Tuning a minibinder against TuaG

The target was TuaG, a bacterial glycosyltransferase of teichuronic acid biosynthesis. The site was a mostly helical stretch near the C-terminus of the sequence used, with aromatic and aliphatic side chains interspersed with charged ones.

Target sequence: MNYLVSIITPTFNDIKYIEDTYKSICSQQYKNWEWVITDDFSSDGTFELLEEISKKDSRISLFRNHVNLGAAVSRNNSIKFSKGRFIAFLDADDLWEKGKLEKQIEFMVSNNIALSYSDYSVIDDDGKELSIIRQVPNYVTYDLLLRENIIGCLTAVYDVEKVGKVYMPPIRKRQDFGLWLNILRDVNKAYKCEGVLAKYRLRSKSVSSNKFVLLRYNFELFYKYERMPAYKASYYVLSNMWRKIKRITE

Starting binder: DLERFLRRLFEEFKKFPGAEEIFDRIYEEMRRIYEEFREELSKEDRREFRRFLRILERMRRELRQ

Computed backbone of the complex, before any changes:
Amino acid sequence: MNYLVSIITPTFNDIKYIEDTYKSICSQQYKNWEWVITDDFSSDGTFELLEEISKKDSRISLFRNHVNLGAAVSRNNSIKFSKGRFIAFLDADDLWEKGKLEKQIEFMVSNNIALSYSDYSVIDDDGKELSIIRQVPNYVTYDLLLRENIIGCLTAVYDVEKVGKVYMPPIRKRQDFGLWLNILRDVNKAYKCEGVLAKYRLRSKSVSSNKFVLLRYNFELFYKYERMPAYKASYYVLSNMWRKIKRITE
Amino acid sequence: DLERFLRRLFEEFKKFPGAEEIFDRIYEEMRRIYEEFREELSKEDRREFRRFLRILERMRRELRQ
């Protein structure tokens, strides 16, 4: 009935945002959660602030990498030490709506769902709503997800009882996409929980990333980890890029 | 399929401003991927990937006309 939810958060130099993220977790109507944080060797006071918070909140499990190892390693460490039936993902600069966990866990339990996601809104660097809603399909299959990754990491929850602990592939980008594909290979469908349940922070420094570099990481994911023939991997690489470009230009 | 898929993609792309530059970048990145993974590819995979690149190159030339 009241299942434990493990909230997975990697941190790296997130001092500006991490308290707001923590407050959004504390405001959840669903109370049976743990926060499993792996700090990726921050140098801006992020780890020290999290240490102080964790002394006052026993729901927090805090870990630290010995060097900067990246978000995939950090998330996988947090997954490894998680104790919840449900694993939920939240980045250190994003926010959740107060009703997210309660609504999404009820949805998953009532409908026997292994992997769920939602729509989300966009906020600016200071937390102001940008009046942008990222709407996603009601469900996605393995084959549909190969063509377009519609699952926002900040919205995703999976059920460990149904699929076991599932880890991200060791690639520098698109590691979350690899995790969703791994789950969907076995269960074949993920489902949207209704509502705009999370807020994605659009940071000025991260907006300028080269979108074409994703072709290389998607190819590595499909060819090496999904084990496709190279021509098929190339097909899905282009499908993903086309849909991303179409979304941006609309 | 591959060629039909790429043709559909191309027809939708050429309607957007800047399509030529975007397609050039996609073509260049797919060429770099081929060269990076070439030694890992089977003989058949190399053949099919090169066919894929030739189709992209033809479409790229069509945009410049």

The binder had three helices and 65 residues, so any higher residue number below belongs to TuaG. Each design was made from the incumbent, meaning the best design up to that point. All structures and outcomes were computed, and none was measured in the lab.

The first design, R25L+M30Q, roughly matched the incumbent in predicted binding. In helix 2, Leu25 lay against the target's Phe212 as arginine had. Met30 had rested on Ser234 and Leu238, whereas Gln30 only grazed them and Val237. A new hydrogen bond from binder Asp45 to Tyr223 may have offset the looser packing. Neither mutation was kept.

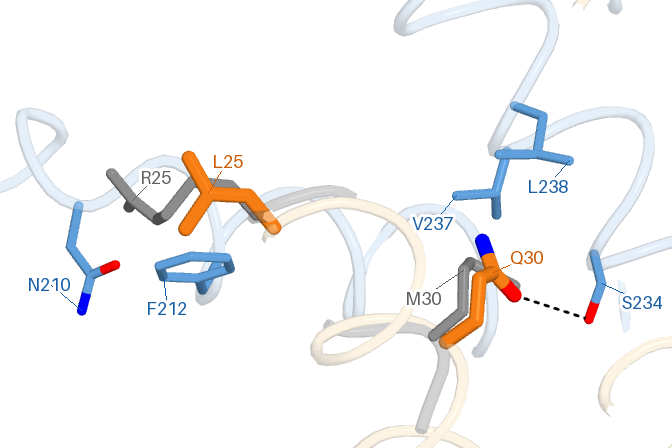
M30Q and R25L, with old side chains in gray, new ones in orange, and target residues including Phe212, Ser234, Val237 and Leu238 in blue. Throughout, dashed lines are the polar contacts of just the one model drawn; the discussion ignores those that don't recur across predictions.

For the binder carrying I33N+E48A, predicted association was disfavored relative to the incumbent. Ile33 in helix 2 had covered Leu215, Arg216 and Phe219, while Glu48 in helix 3 had leaned on Tyr231. The variant could not be placed reliably on the target. A polar amide on a greasy patch was a plausible cause, but so was the shortened side chain at 48.

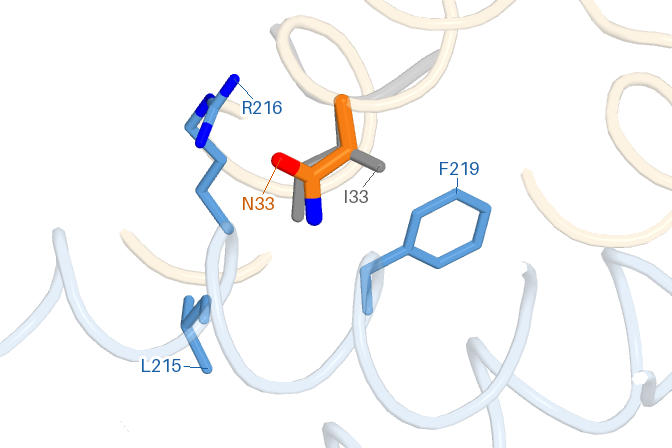
I33N beside target Leu215, Arg216 and Phe219.

Once F52V was made, the modelled interaction was strengthened. Phe52 in helix 3 had touched Ser234 and Leu238, and valine retained only Ser234. Losing a contact does not explain a gain, though the ring may have been too bulky for the helix to settle well. This became the incumbent.

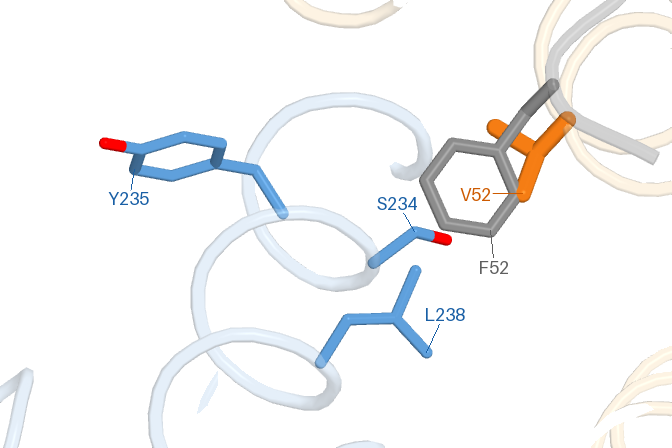
F52V with target Ser234, Tyr235 and Leu238.

I33V+E48Q against the incumbent gave the predicted advantage to the variant. Val33 gave up Leu215 but stayed on Arg216 and Phe219, keeping that spot nonpolar. Gln48 still lay against Tyr231 and now also hydrogen-bonded to its backbone. An amide can donate a hydrogen bond where a carboxylate cannot, which may have helped. Binder Glu36, Leu41 and Asp45 gained packing too. Both mutations were carried forward, their separate shares unknown.

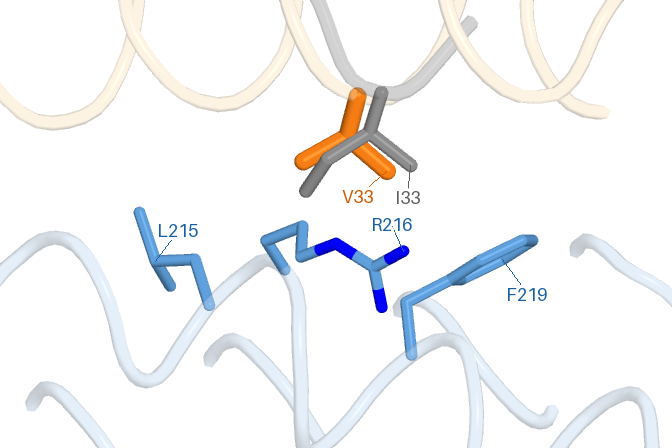
I33V with target Leu215, Arg216 and Phe219.

With L9Y+Q48W engineered in, the binder was predicted to be a looser partner. Tyr9 in helix 1 met Trp242 as leucine had, and Trp48 stayed on Tyr231 without the backbone hydrogen bond. Packing was gained around Trp242 and Lys246, but binder Glu12, Leu41 and Asp45 each lost a contact. The missing hydrogen bond was a reasonable suspect, though the pair could not be separated.

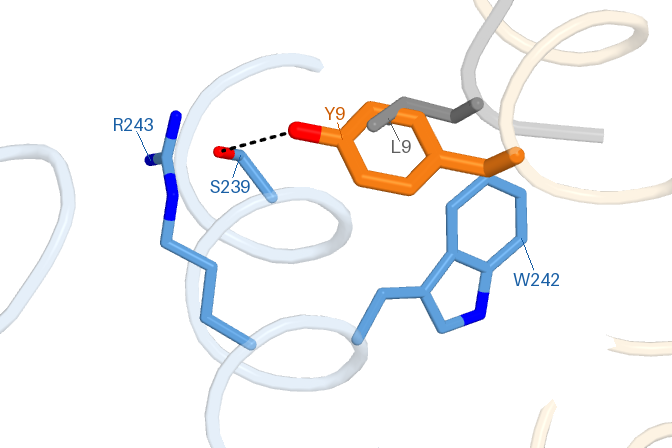
L9Y near target Ser239, Trp242 and Arg243.

In the calculations, L9F+Q48F appeared to compromise binding severely. The two rings kept Trp242 and Tyr231 as their respective partners, but a phenylalanine side chain could not replace the hydrogen bond of Gln48. Binder Asp45 also lost its bond to Tyr223. Extra packing by binder Phe5 and Phe13 apparently did not compensate.

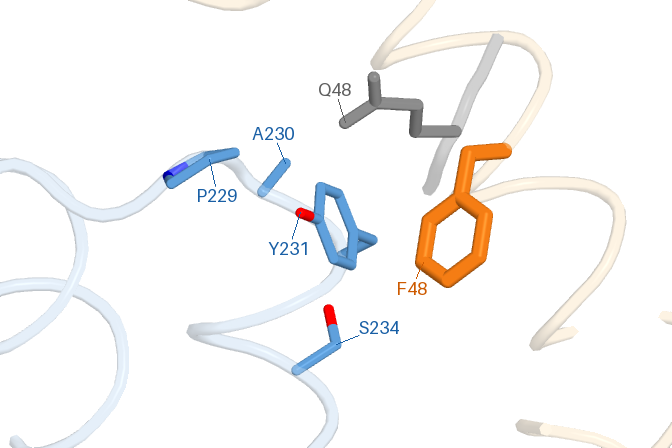
Q48F among target Pro229, Ala230, Tyr231 and Ser234.

F49A stood about level with the incumbent in predicted binding. Removing this helix 3 ring ended its contact with Phe219, but binder Tyr34 took up packing there and hydrogen-bonded to Ser234. That exchange probably explained why so large a side chain was dispensable. The incumbent stayed as it was.

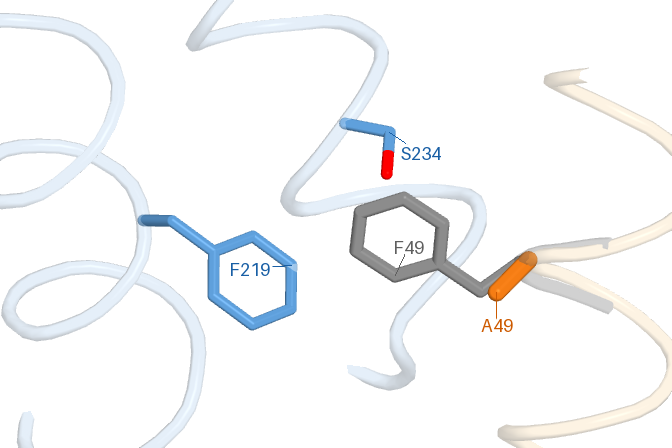
F49A with target Phe219 and Ser234.

For the binder carrying E12I+F37K, computed association was strongly disfavored, and no trustworthy bound arrangement emerged. Glu12 in helix 1 had touched Trp242, and Phe37 in helix 2 had spanned Arg216, Phe219 and Glu220. Lysine would remove a flat packing surface and put a positive charge near Arg216, although the mutation at 12 could also have contributed.

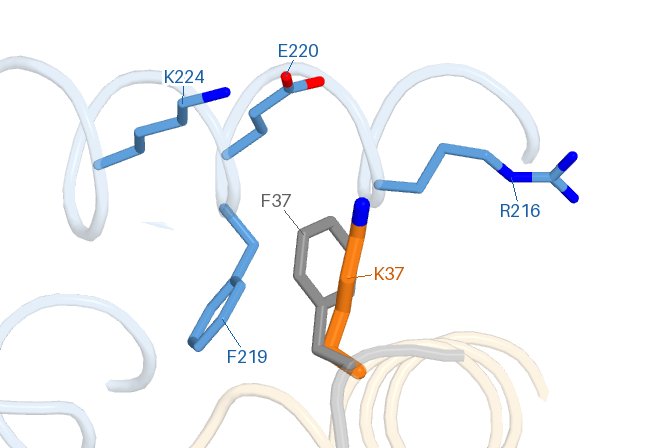
F37K with target Arg216, Phe219, Glu220 and Lys224.

Once F5Y+Y34F was made, the predicted interaction grew stronger. Tyr5 in helix 1 sat on Tyr235 just as phenylalanine had, and position 34 in helix 2 had no consistent target contact before or after. Binder Leu9 picked up Ser239, but the contacts otherwise left the gain unexplained. Both mutations joined the incumbent.

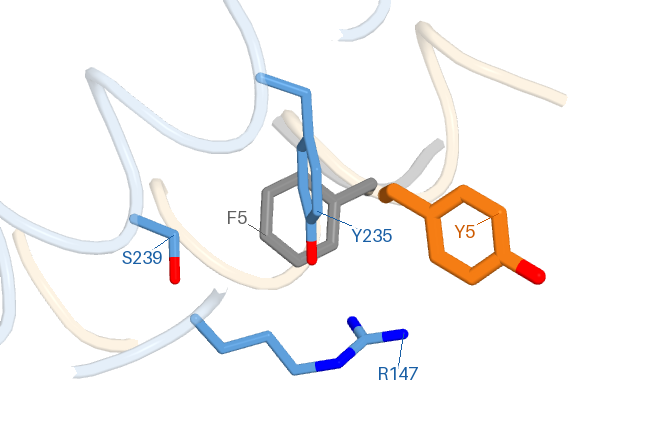
F5Y near target Arg147, Tyr235 and Ser239.

S42L+Q48W against the incumbent left a large predicted advantage with the incumbent. Binder loop position 42 only brushed Tyr223 with either side chain. Gln48 by now hydrogen-bonded to the backbone of both Ala230 and Tyr231, and tryptophan kept only the packing on Tyr231. This again suggested that a larger surface was a poor trade for those bonds.

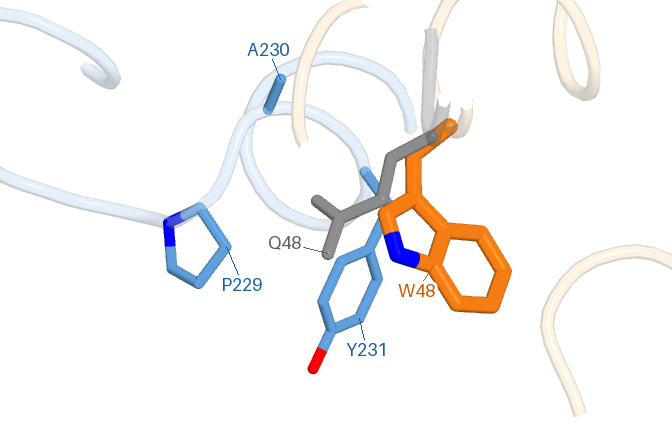
Q48W beside target Pro229, Ala230 and Tyr231.

With Q48M built in, the binder was expected to hold the target more loosely. Methionine is close to glutamine in size and still reached Tyr231, but the backbone hydrogen bonds disappeared. Elsewhere, binder Leu9 shifted from Trp242 to Leu238, and Phe16 met Trp242. As a lone mutation, this was the cleanest evidence that the amide at 48 mattered.

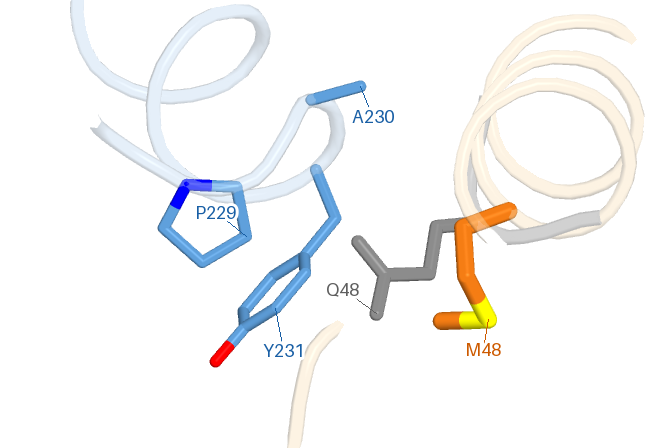
Q48M beside target Pro229, Ala230 and Tyr231.

As modelled, E12Y+I22Y appeared to weaken binding. Glu12 no longer had a steady partner, whereas Tyr12 reached Trp242 and Lys246. Tyr22 in helix 2 kept the contacts of isoleucine with Phe212 and Ile245, and binder Leu9 lost Ser239. These changes offered no clear reason for the decline.

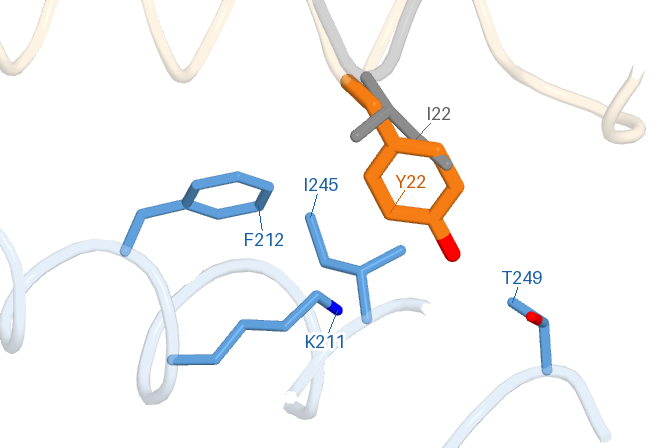
I22Y with target Lys211, Phe212, Ile245 and Thr249.

F37Y+V52I fell far short of the incumbent in predicted binding. Tyr37 kept Phe219 but traded Arg216 and Glu220 for Tyr223 and Lys224. Ile52 added Tyr235 to the contacts valine then had with Tyr231 and Ser234. Meanwhile, binder Leu41 came off Phe219, and Asp45 lost both its packing and its hydrogen bond with Tyr223. Either slightly larger side chain could have disturbed the fit at this end.

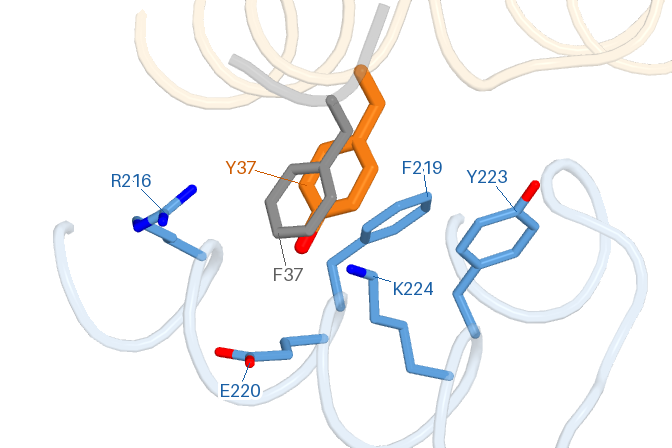
F37Y among target Arg216, Phe219, Glu220, Tyr223 and Lys224.

For the binder carrying I22Q+F49A, predicted association was favored over the incumbent. Gln22 kept Ile245 and let go of Phe212. Ala49 left Phe219, and binder Phe34 filled in. F49A alone had been neutral, but with tyrosine at 34, so the gain could have come from Gln22, from the repacking, or from both. The pair was kept.

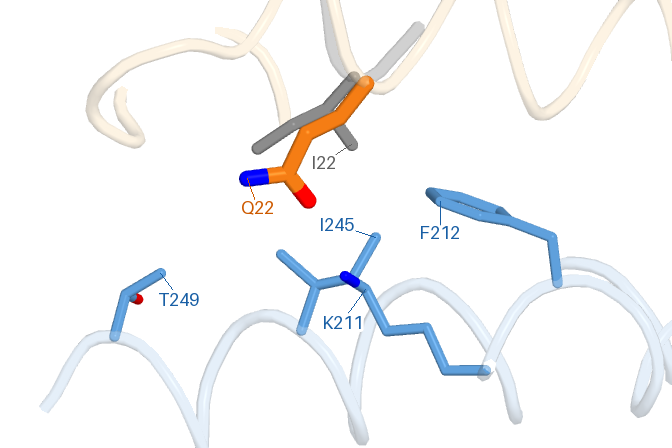
I22Q with target Lys211, Phe212, Ile245 and Thr249.

Once D45L was made, the computed interaction was badly undermined, with no dependable placement on the target. Asp45 in helix 3 had nestled against Tyr223 and Ala230, hydrogen-bonding to the side chain of the first and the backbone of the second. Leucine has a similar branched shape but can make neither bond, so a polar anchor was probably lost.

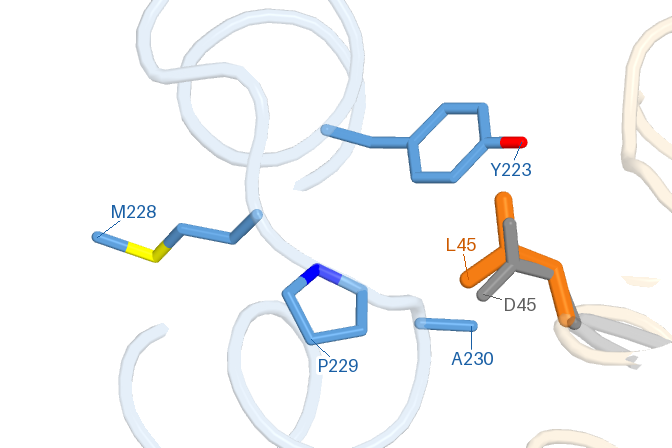
D45L laid onto the earlier design's pose, with target Tyr223, Met228, Pro229 and Ala230.

The best design overall carried F5Y+I22Q+I33V+Y34F+E48Q+F49A+F52V. Its predicted binding was far better than that of the starting binder, and its interface was modelled with confidence.

Final binder: DLERYLRRLFEEFKKFPGAEEQFDRIYEEMRRVFEEFREELSKEDRRQARRVLRILERMRRELRQ

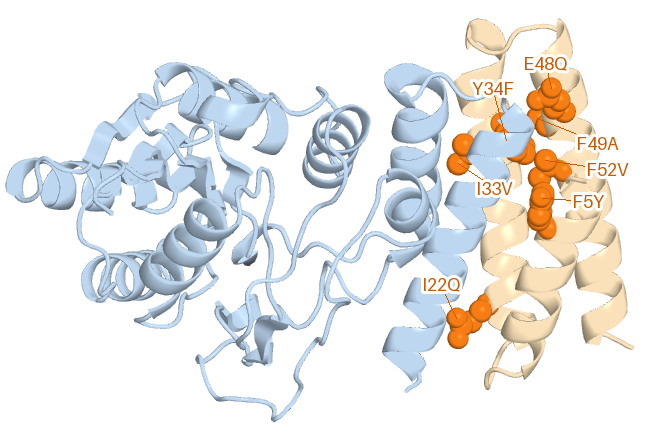
The final complex, with the target in pale blue, the binder in pale orange and side chains that differ from the start as orange spheres.

Against this site, the predictions favored polar anchors beside a broad nonpolar face. The best-supported anchors were binder Asp45 and Gln48, which between them hydrogen-bonded to the target's Tyr223 and the backbone of Ala230 and Tyr231. Around the target's Phe219, the preferred arrangement was Val33, Phe34 and Phe37, with alanine sufficient at 49 and a compact valine at 52 against Ser234. Binder Tyr5 lay on Tyr235, Leu9 and Phe13 on Trp242, and Gln22 on Ile245. Binder Glu36 and Glu40 formed salt bridges with Arg216 and Lys224, though neither was varied.

The predictions argued most directly against hydrophobic replacements at 45 or 48 and against phenylalanine at 52. On the weaker evidence of paired mutations, they also disfavored aromatics at 9, tyrosines at 12 and 22, asparagine at 33, and lysine or tyrosine at 37.